# Designing a minibinder against glycerol acyltransferase

The target is a glycerol acyltransferase from Bacteroidota.

Target sequence: MGRWISYILMRMGGWRYIGPVPTEKKFVVISVPHTSMWDFVWGKFAFGSKRVQPIIFIKKESFFFPMGLLLKALGARPVDRGKGAIGLVEQVLDHFDKNEKFAVCITPEGTREKVTKWKRGFYYIAQKANVPIYLGIIDYGNKVMTIGERFMPTGDIDRDMQYFREYYKKHKPKPKHPEHFTFDFS

Starting binder sequence: SMLEQIIALLLLALTQPPKRAKKIIKLAKLFARMLKNGEDSVSKKEKEDHEKMFEDDEDEEDEDQ

Modelled complex:
């Protein structure tokens, strides 16, 4: 029931989900580019249409009244990123340990503003939990949402970050606010 | 805008199981009151009560089925 309503709402907004969905019980999804809170709304409907609902962790500073209540209704959970990656990593790994099935959606940019250095917690989570990273795409140009290509961390984060950079440069997803995103991240 | 957020909440509720849909509809009513009467129409206790409705619980999606 909810799957079909999510599909209808996604399509009424002009959005499509393209590509396969993960079949693993445990995985990390990154969602790039992230420049708008509306990315979460359309993502919620697109993922709901495929019965894939990764838990979205958003920095706690975004949970101010009344926006914080909207985010909680969307199923987002606050995370304290002021302590760097350690707080996020510990919280997510605990969920992977406690649950047979668990998926997390992380925006590696860490903010909707332009950054040239990604938060790397998502990588260490996937590496330590031994789960794949899905290279998710949010493309306002074609209004396409996808969980994306499956990637297993190699252990060489600098080389893997280069792979991610080339992946997104190839696909060239258009953010809602292009002035707040760069493909030249590290 | 607040109206867009109210609409988004009502649409979201359609996709959710009854218990969660009820919470989301209650939130949409709060947003509607703020739209009509301003944010100052909502007391600190009301803000806290609504925040408590959505206290984190990894089991919430398990209730969908």
């Amino acid at each position: 029931m909810g799957r079909w309503i999510s599909y209808i709402l996604m399509r009424m907004g002009g959005w499509r989900y393209i590509g396969p969905v993960p079949t693993e019980k445990k995985f990390v999804v990154i969602s790039v580019p992230h420049t708008s809170m509306w990315d979460f709304v359309w993502g919620k409907f697109a993922f709901g249409s495929k019965r894939v609902q990764p838990i979205i962790f958003i920095k706690k500073e975004s949970f101010f009244f009344p926006m914080g209540l909207l985010l909680k209704a969307l199923g987002a959970r606050p995370v304290d990123r002021g302590k760097g990656a350690i707080g996020l990593v510990e919280q997510v790994l605990d969920h992977f340990d406690k649950n047979e099935k668990f998926a997390v959606c992380i925006t590696p940019e860490g903010t909707r503003e332009k950054v040239t250095k990604w938060k790397r917690g998502f990588y260490y989570i996937a590496q330590k939990a031994n789960v794949p990273i899905y290279l998710g795409i949010i493309d306002y140009g074609n209004k396409v949402m996808t969980i994306g290509e499956r990637f297993m961390p190699t252990g060489d984060i600098d080389r893997d970050m280069q792979y991610f950079r080339e992946y997104y440069k190839k696909h060239k997803p258009k953010p809602k606010h292009p002035e707040h995103f760069t493909f030249d991240f590290s | 805008s607040m109206l867009e957020q109210i609409i988004a909440l009502l649409l979201l509720a359609l996709t959710q199981p009854p218990k969660r849909a009820k919470k989301i509809i209650k939130l949409a009513k709060l947003f509607a009151r703020m739209l009509k009467n301003g944010e100052d129409s909502v007391s600190k206790k009301e803000k806290e009560d609504h925040e408590k409705m959505f206290e984190d619980d990894e089991d919430e999606e398990d209730e969908d089925q």

All structures and binding outcomes described here are computed predictions, not measurements.

## The surface around target K72 and A73

In round 1, F54T + D56F + E58Q is expected to hurt binding. Binder F54, in helix 3, lies against target K72 and A73, while the loop residues D56 and E58 make little or no contact. The variant cannot be placed reliably. Trading a broad ring for a small polar threonine may cost useful coverage, though the three replacements cannot be separated. The starting design remains the baseline.

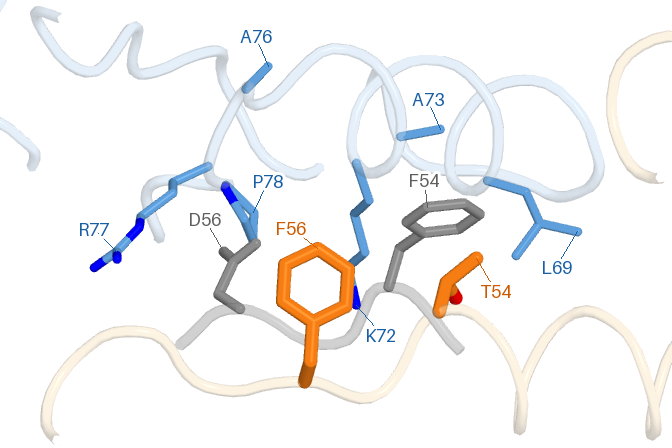
F54T and D56F near target L69, K72, A73 and R77, with old side chains gray, new ones orange and target residues blue. Dashes in these pictures mark polar contacts in a single prediction; the text goes by what most predictions agree on, which may be fewer bonds.

Round 2 tries L12Y + L14F + I24F, which is also expected to hurt. Binder L12, in helix 1, nestles among target K44, A73 and L74, whereas binder L14 and I24 only graze the target. With aromatic rings at all three positions, no dependable arrangement emerges. Crowding at position 12 is one possible cause.

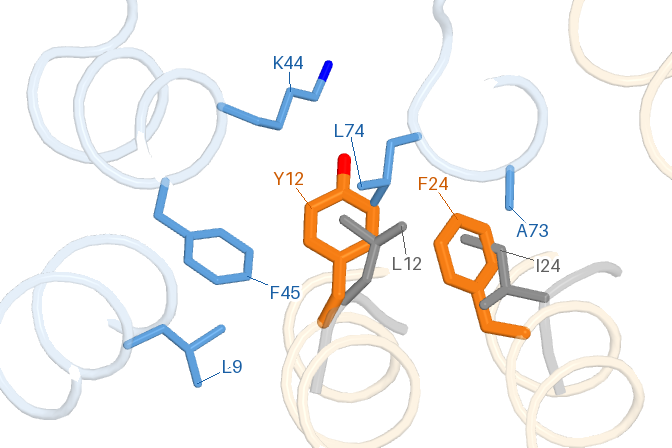
L12Y and I24F beside target K44, F45, A73 and L74.

## Target F65 and L69

The lone replacement in round 3, K47R, is expected to help, and it enters the baseline. Both side chains reach from helix 3 to target F65. Arginine keeps the positive charge and adds a flat guanidinium group, which may sit better against an aromatic ring. The gain comes even though binder L30 loses its own contact with F65.

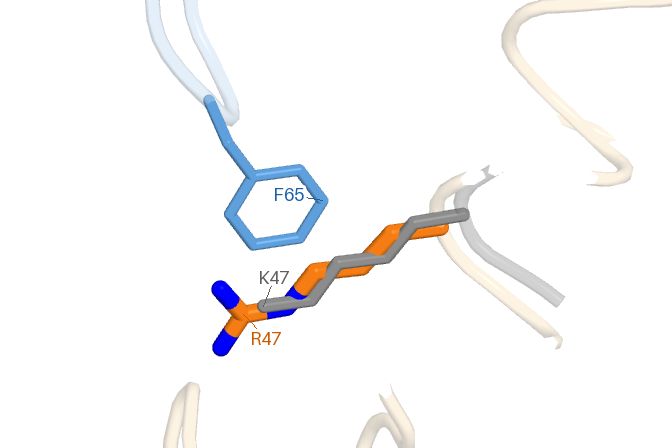
K47R next to target F65.

L14P + L27V + R47L, in round 4, is expected to hurt badly. The binding mode becomes uncertain, and each change offers a possible reason. Proline can disrupt helix 1, valine shortens the side chain that helix 2 rests on target L69, and leucine displaces the arginine at target F65.

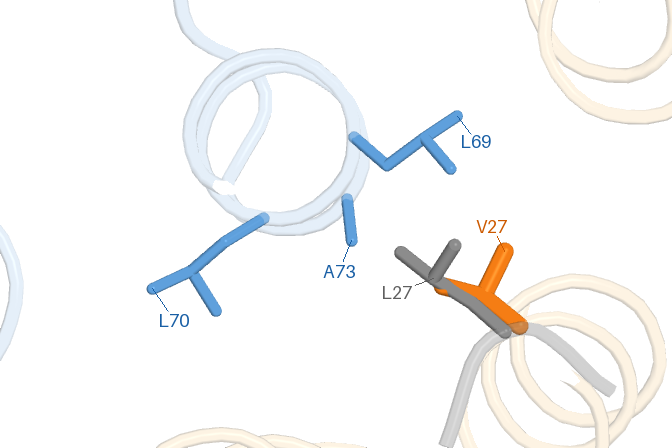
L27V near target L69, L70 and A73.

## Where helices 1, 2 and 3 meet the target

Round 5 brings L11M + H50Y + E55D, a set that is expected to help and is carried forward. In the baseline, binder L11 touches target F45; the longer, more flexible methionine also reaches target L9 and W42. Binder Y50 keeps the histidine's contact with target L69. Binder D55 forms a salt bridge with target K72, where the glutamate had no lasting partner. Both the wider hydrophobic contact and the charge pair could contribute.

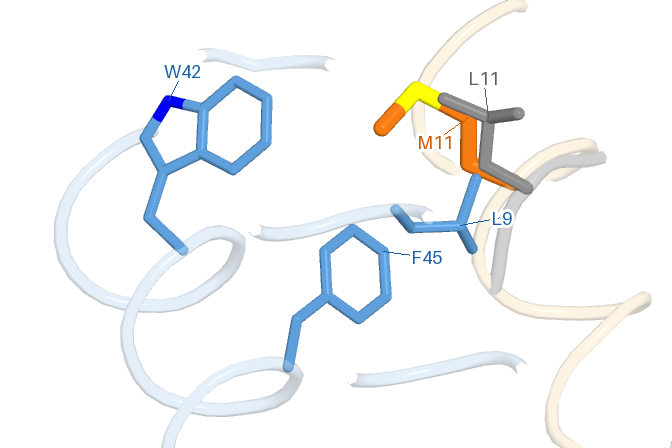
L11M among target L9, W42 and F45.

With L12R + F54L + D55E in round 6, binding is expected to suffer greatly. The variant has no trustworthy placement on the target. Arginine puts a positive charge into a largely nonpolar site beside target K44, which is itself positive. Meanwhile, binder position 54 loses its ring, and position 55 returns to the glutamate that made no salt bridge earlier.

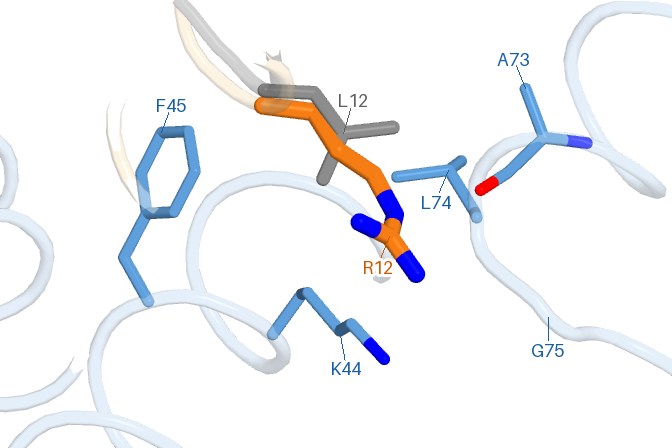
L12R, laid onto the baseline's pose, near target K44, F45, A73 and L74.

Round 7 combines Q5F + F31M + R47L and is expected to hurt severely. Binder F5 extends the glutamine's contact with target L70 to P66 and M67, and binder L47 still meets target F65. In helix 2, however, M31 keeps target P66 but gives up L69, and binder M34 loses P66. A weaker hold by helix 2, or the missing arginine, may outweigh what helix 1 gains.

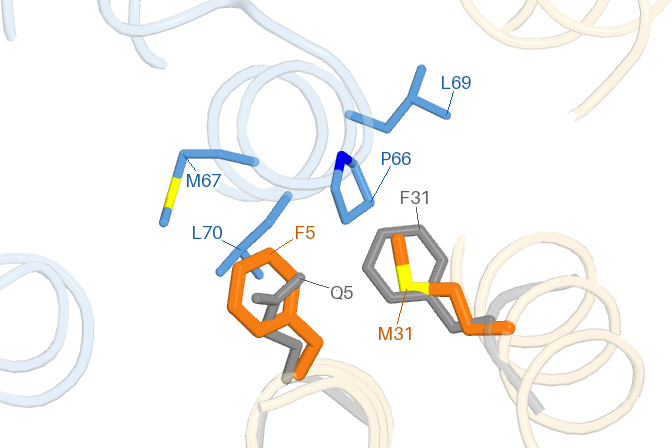
Q5F and F31M around target P66, M67, L69 and L70.

In round 8, A8M + L12F + F54Y is expected to hurt. Binder M8 adds target M37 and L70 to the alanine's partners, W38 and V41. Binder F12 and Y54 keep their predecessors' neighbors, and binder F31 gains target L70. These contacts do not explain the setback, although larger side chains can touch more of a surface while fitting it less comfortably.

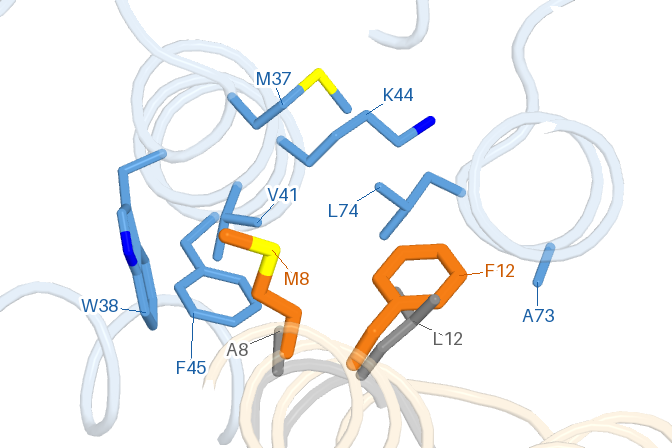
L12F and A8M beside target M37, W38, V41, K44, A73 and L74.

A large loss is expected from round 9, R20S + L27F + F54R, for which the bound arrangement is unresolved. In the baseline, binder R20 hydrogen bonds from helix 2 to the backbone of target K72 and A73, a distance serine is probably too short to span. Phenylalanine may also crowd target L69, and arginine at position 54 brings a like charge close to target K72.

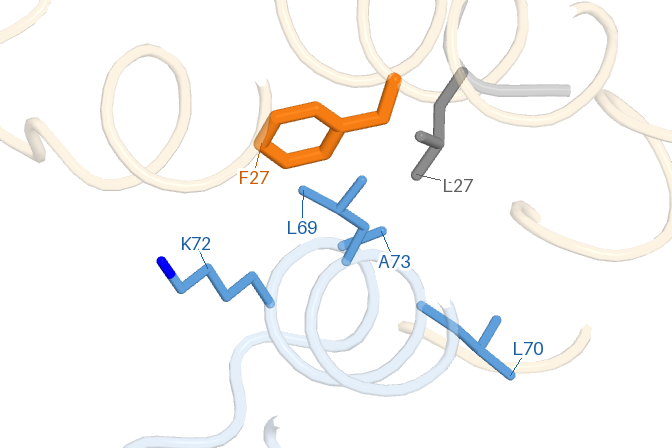
L27F, superimposed on the baseline's pose, near target L69, L70, K72 and A73.

Q5E + L9Y + E39D, in round 10, is likewise expected to hurt a great deal. Binder Q5 and L9 both lean on target L70, while the loop residue E39 only brushes target F65 and P66. The variant finds no convincing position. A charge and a bulky polar ring may both be awkward partners for a hydrophobic residue like L70.

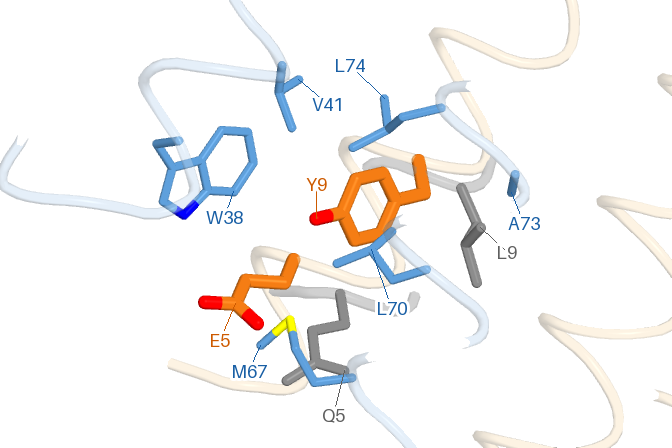
L9Y and Q5E, overlaid on the baseline's pose, near target W38, M67, L70 and L74.

## The stretch from target F65 to K72, and the binder's periphery

Round 11 introduces I25L + D40K + F54M, which is expected to help and becomes the baseline. Binder positions 25 and 40 make no sustained contact before or after. M54 retains target K72 and A73 and also reaches L69, suggesting that a long, flexible nonpolar chain follows this surface better than a ring. The other two replacements could still matter through the binder's fold or charge.

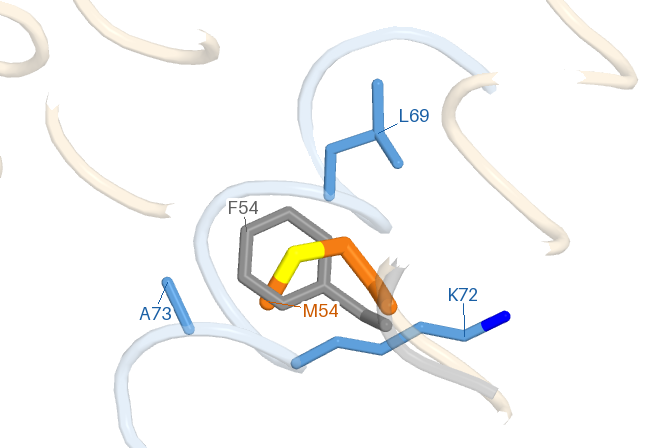
F54M against target L69, K72 and A73.

L30M + D56S + E60D is expected to make little difference in round 12, so the baseline stands. Binder L30, in helix 2, only skims target L69, whereas methionine settles against both F65 and L69. Its neighbor F31 loses L69, so the gain may be offset. Binder positions 56 and 60 stay clear of the target.

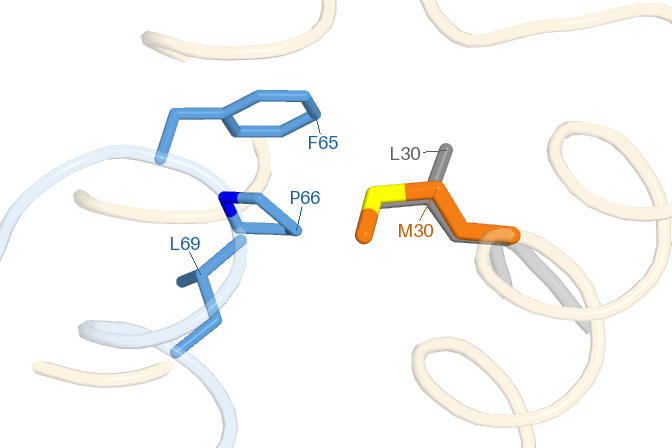
L30M beside target F65, P66 and L69.

In round 13 the replacements are E4Y + R47I + E58W, and they are expected to hurt. Binder Y4 still meets target W38, binder I47 still meets target F65, and the loop residue W58 makes a new contact with target K72. The contacts alone give no reason for the decline, though once again a variant without R47 fares worse.

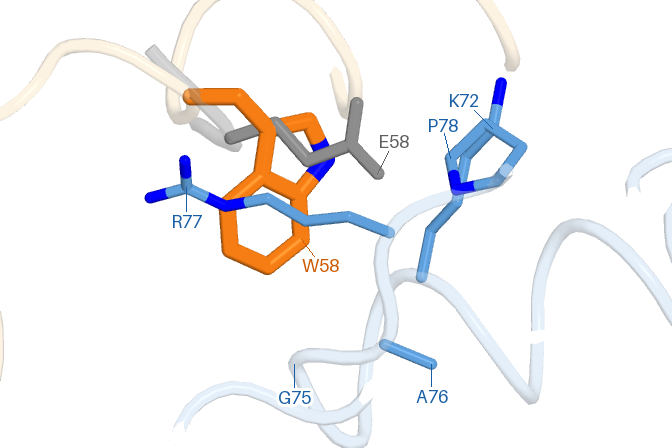
E58W near target K72, G75, R77 and P78.

Round 14 tests E60D alone, which is expected to leave binding essentially unchanged and is not adopted. Neither acid engages the target from this position in helix 4, and the charge stays the same.

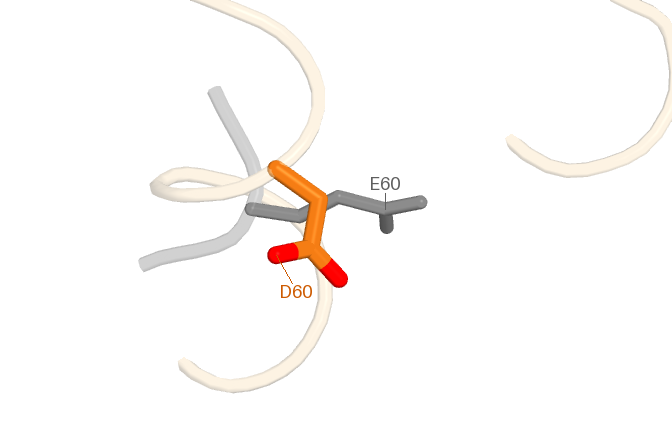
E60D, with no target residue close enough to be drawn.

For round 15, L30M + L35E + E60D is expected to help, and all three join the baseline. Binder M30 again covers target F65 and L69 as binder F31 lets go of L69. Elsewhere, binder E4 gains a hydrogen bond to target W38, and binder E51 gains a salt bridge with target K72.

Since L30M and E60D were part of the neutral set in round 12, the comparison points toward L35E, although D56S differs too. Position 35, in helix 2, has no lasting target contact, so any effect is probably indirect, perhaps through a more soluble surface or a small shift in how the helices sit.

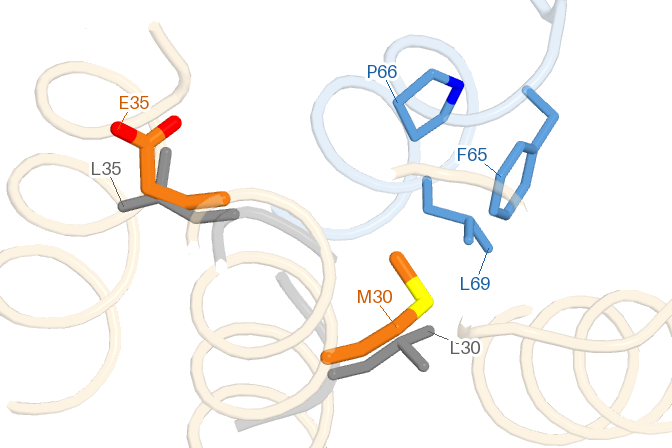
L30M and L35E, shown with target F65, P66 and L69.

## Target L69 and W38

Y50I, alone in round 16, is expected to hurt sharply. Binder Y50 rests against target L69, and with isoleucine the complex can no longer be modelled with confidence. Histidine and tyrosine both hold this contact, which suggests that a flat ring matters more here than hydrophobicity alone. Isoleucine's branching near the backbone may also suit helix 3 poorly.

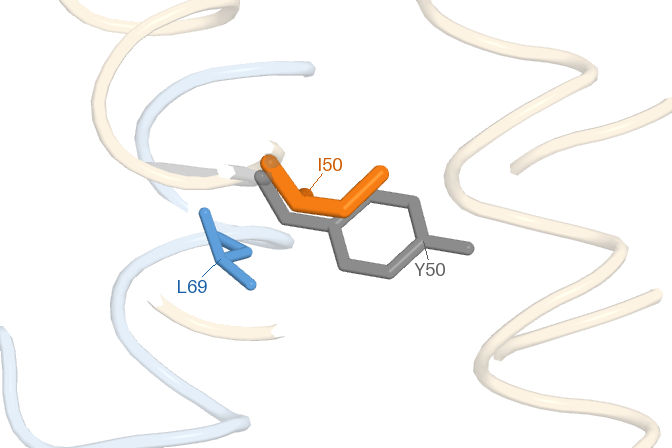
Y50I next to target L69.

Round 17 makes E4D + L14Y + R47N, and the set is expected to hurt heavily. It leaves the binder's position in doubt. Aspartate may be too short to keep binder E4's hydrogen bond to target W38, and asparagine lacks arginine's reach toward target F65. Binder L14 has only a glancing contact with target I5, so the tyrosine's part is unclear.

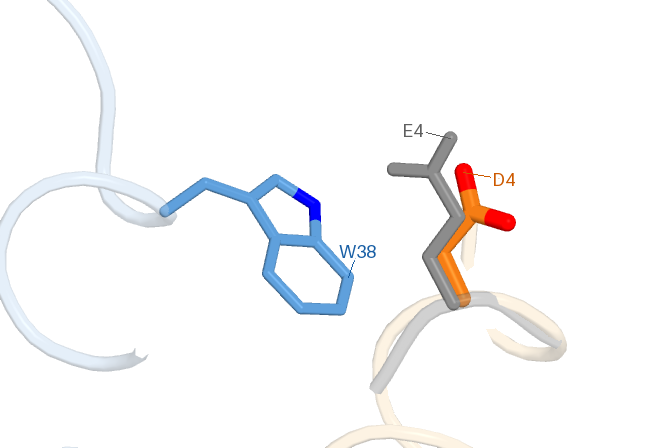
E4D, placed on the baseline's pose, beside target W38.

## The interface as a whole

The best design is the baseline from round 15, which has a confidently modelled interface and is predicted to bind far better than the start. It carries L11M + I25L + L30M + L35E + D40K + K47R + H50Y + F54M + E55D + E60D.

Final binder sequence: SMLEQIIALLMLALTQPPKRAKKILKLAKMFARMEKNGEKSVSKKEREDYEKMMDDDEDDEDEDQ

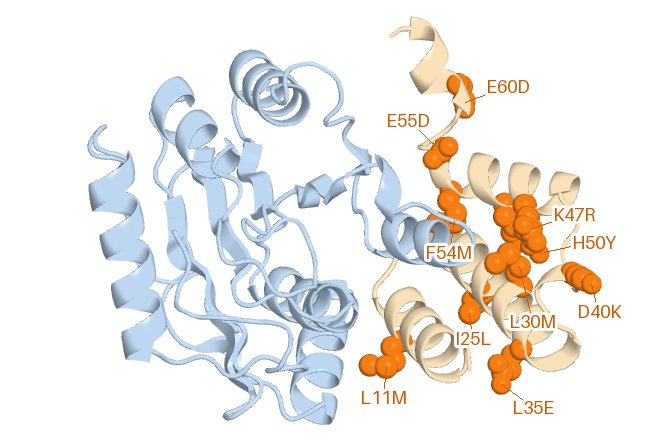
The final complex, with the target pale blue, the binder pale orange and side chains that differ from the start as orange spheres.

The predictions favor a binder that covers a mostly hydrophobic, helical surface and adds a few polar anchors. In helix 1, that means a small A8 against target W38 and V41, a flexible M11 among target L9, W42 and F45, and a leucine at position 12 beside target K44, A73 and L74. Binder Q5 and L9 cover target L70, T15 meets target I5, S6 and F45, and E4 hydrogen bonds to target W38.

Around target F65, P66 and L69, the favored binder side chains are the nonpolar L27, M30, F31, M34 and V42, together with arginine at 47 and an aromatic ring at 50. These last two have the most direct support, since each position was changed on its own. Target K72 suits a methionine alongside it at binder position 54, acids at 51 and 55, and the long R20 reaching its backbone and that of A73.

The predictions argue against isoleucine at binder position 50. More tentatively, because these changes came in groups, they disfavor rings or positive charge at 12, smaller residues in place of R47 or R20, proline within helix 1, and bulk added merely to touch more of the target.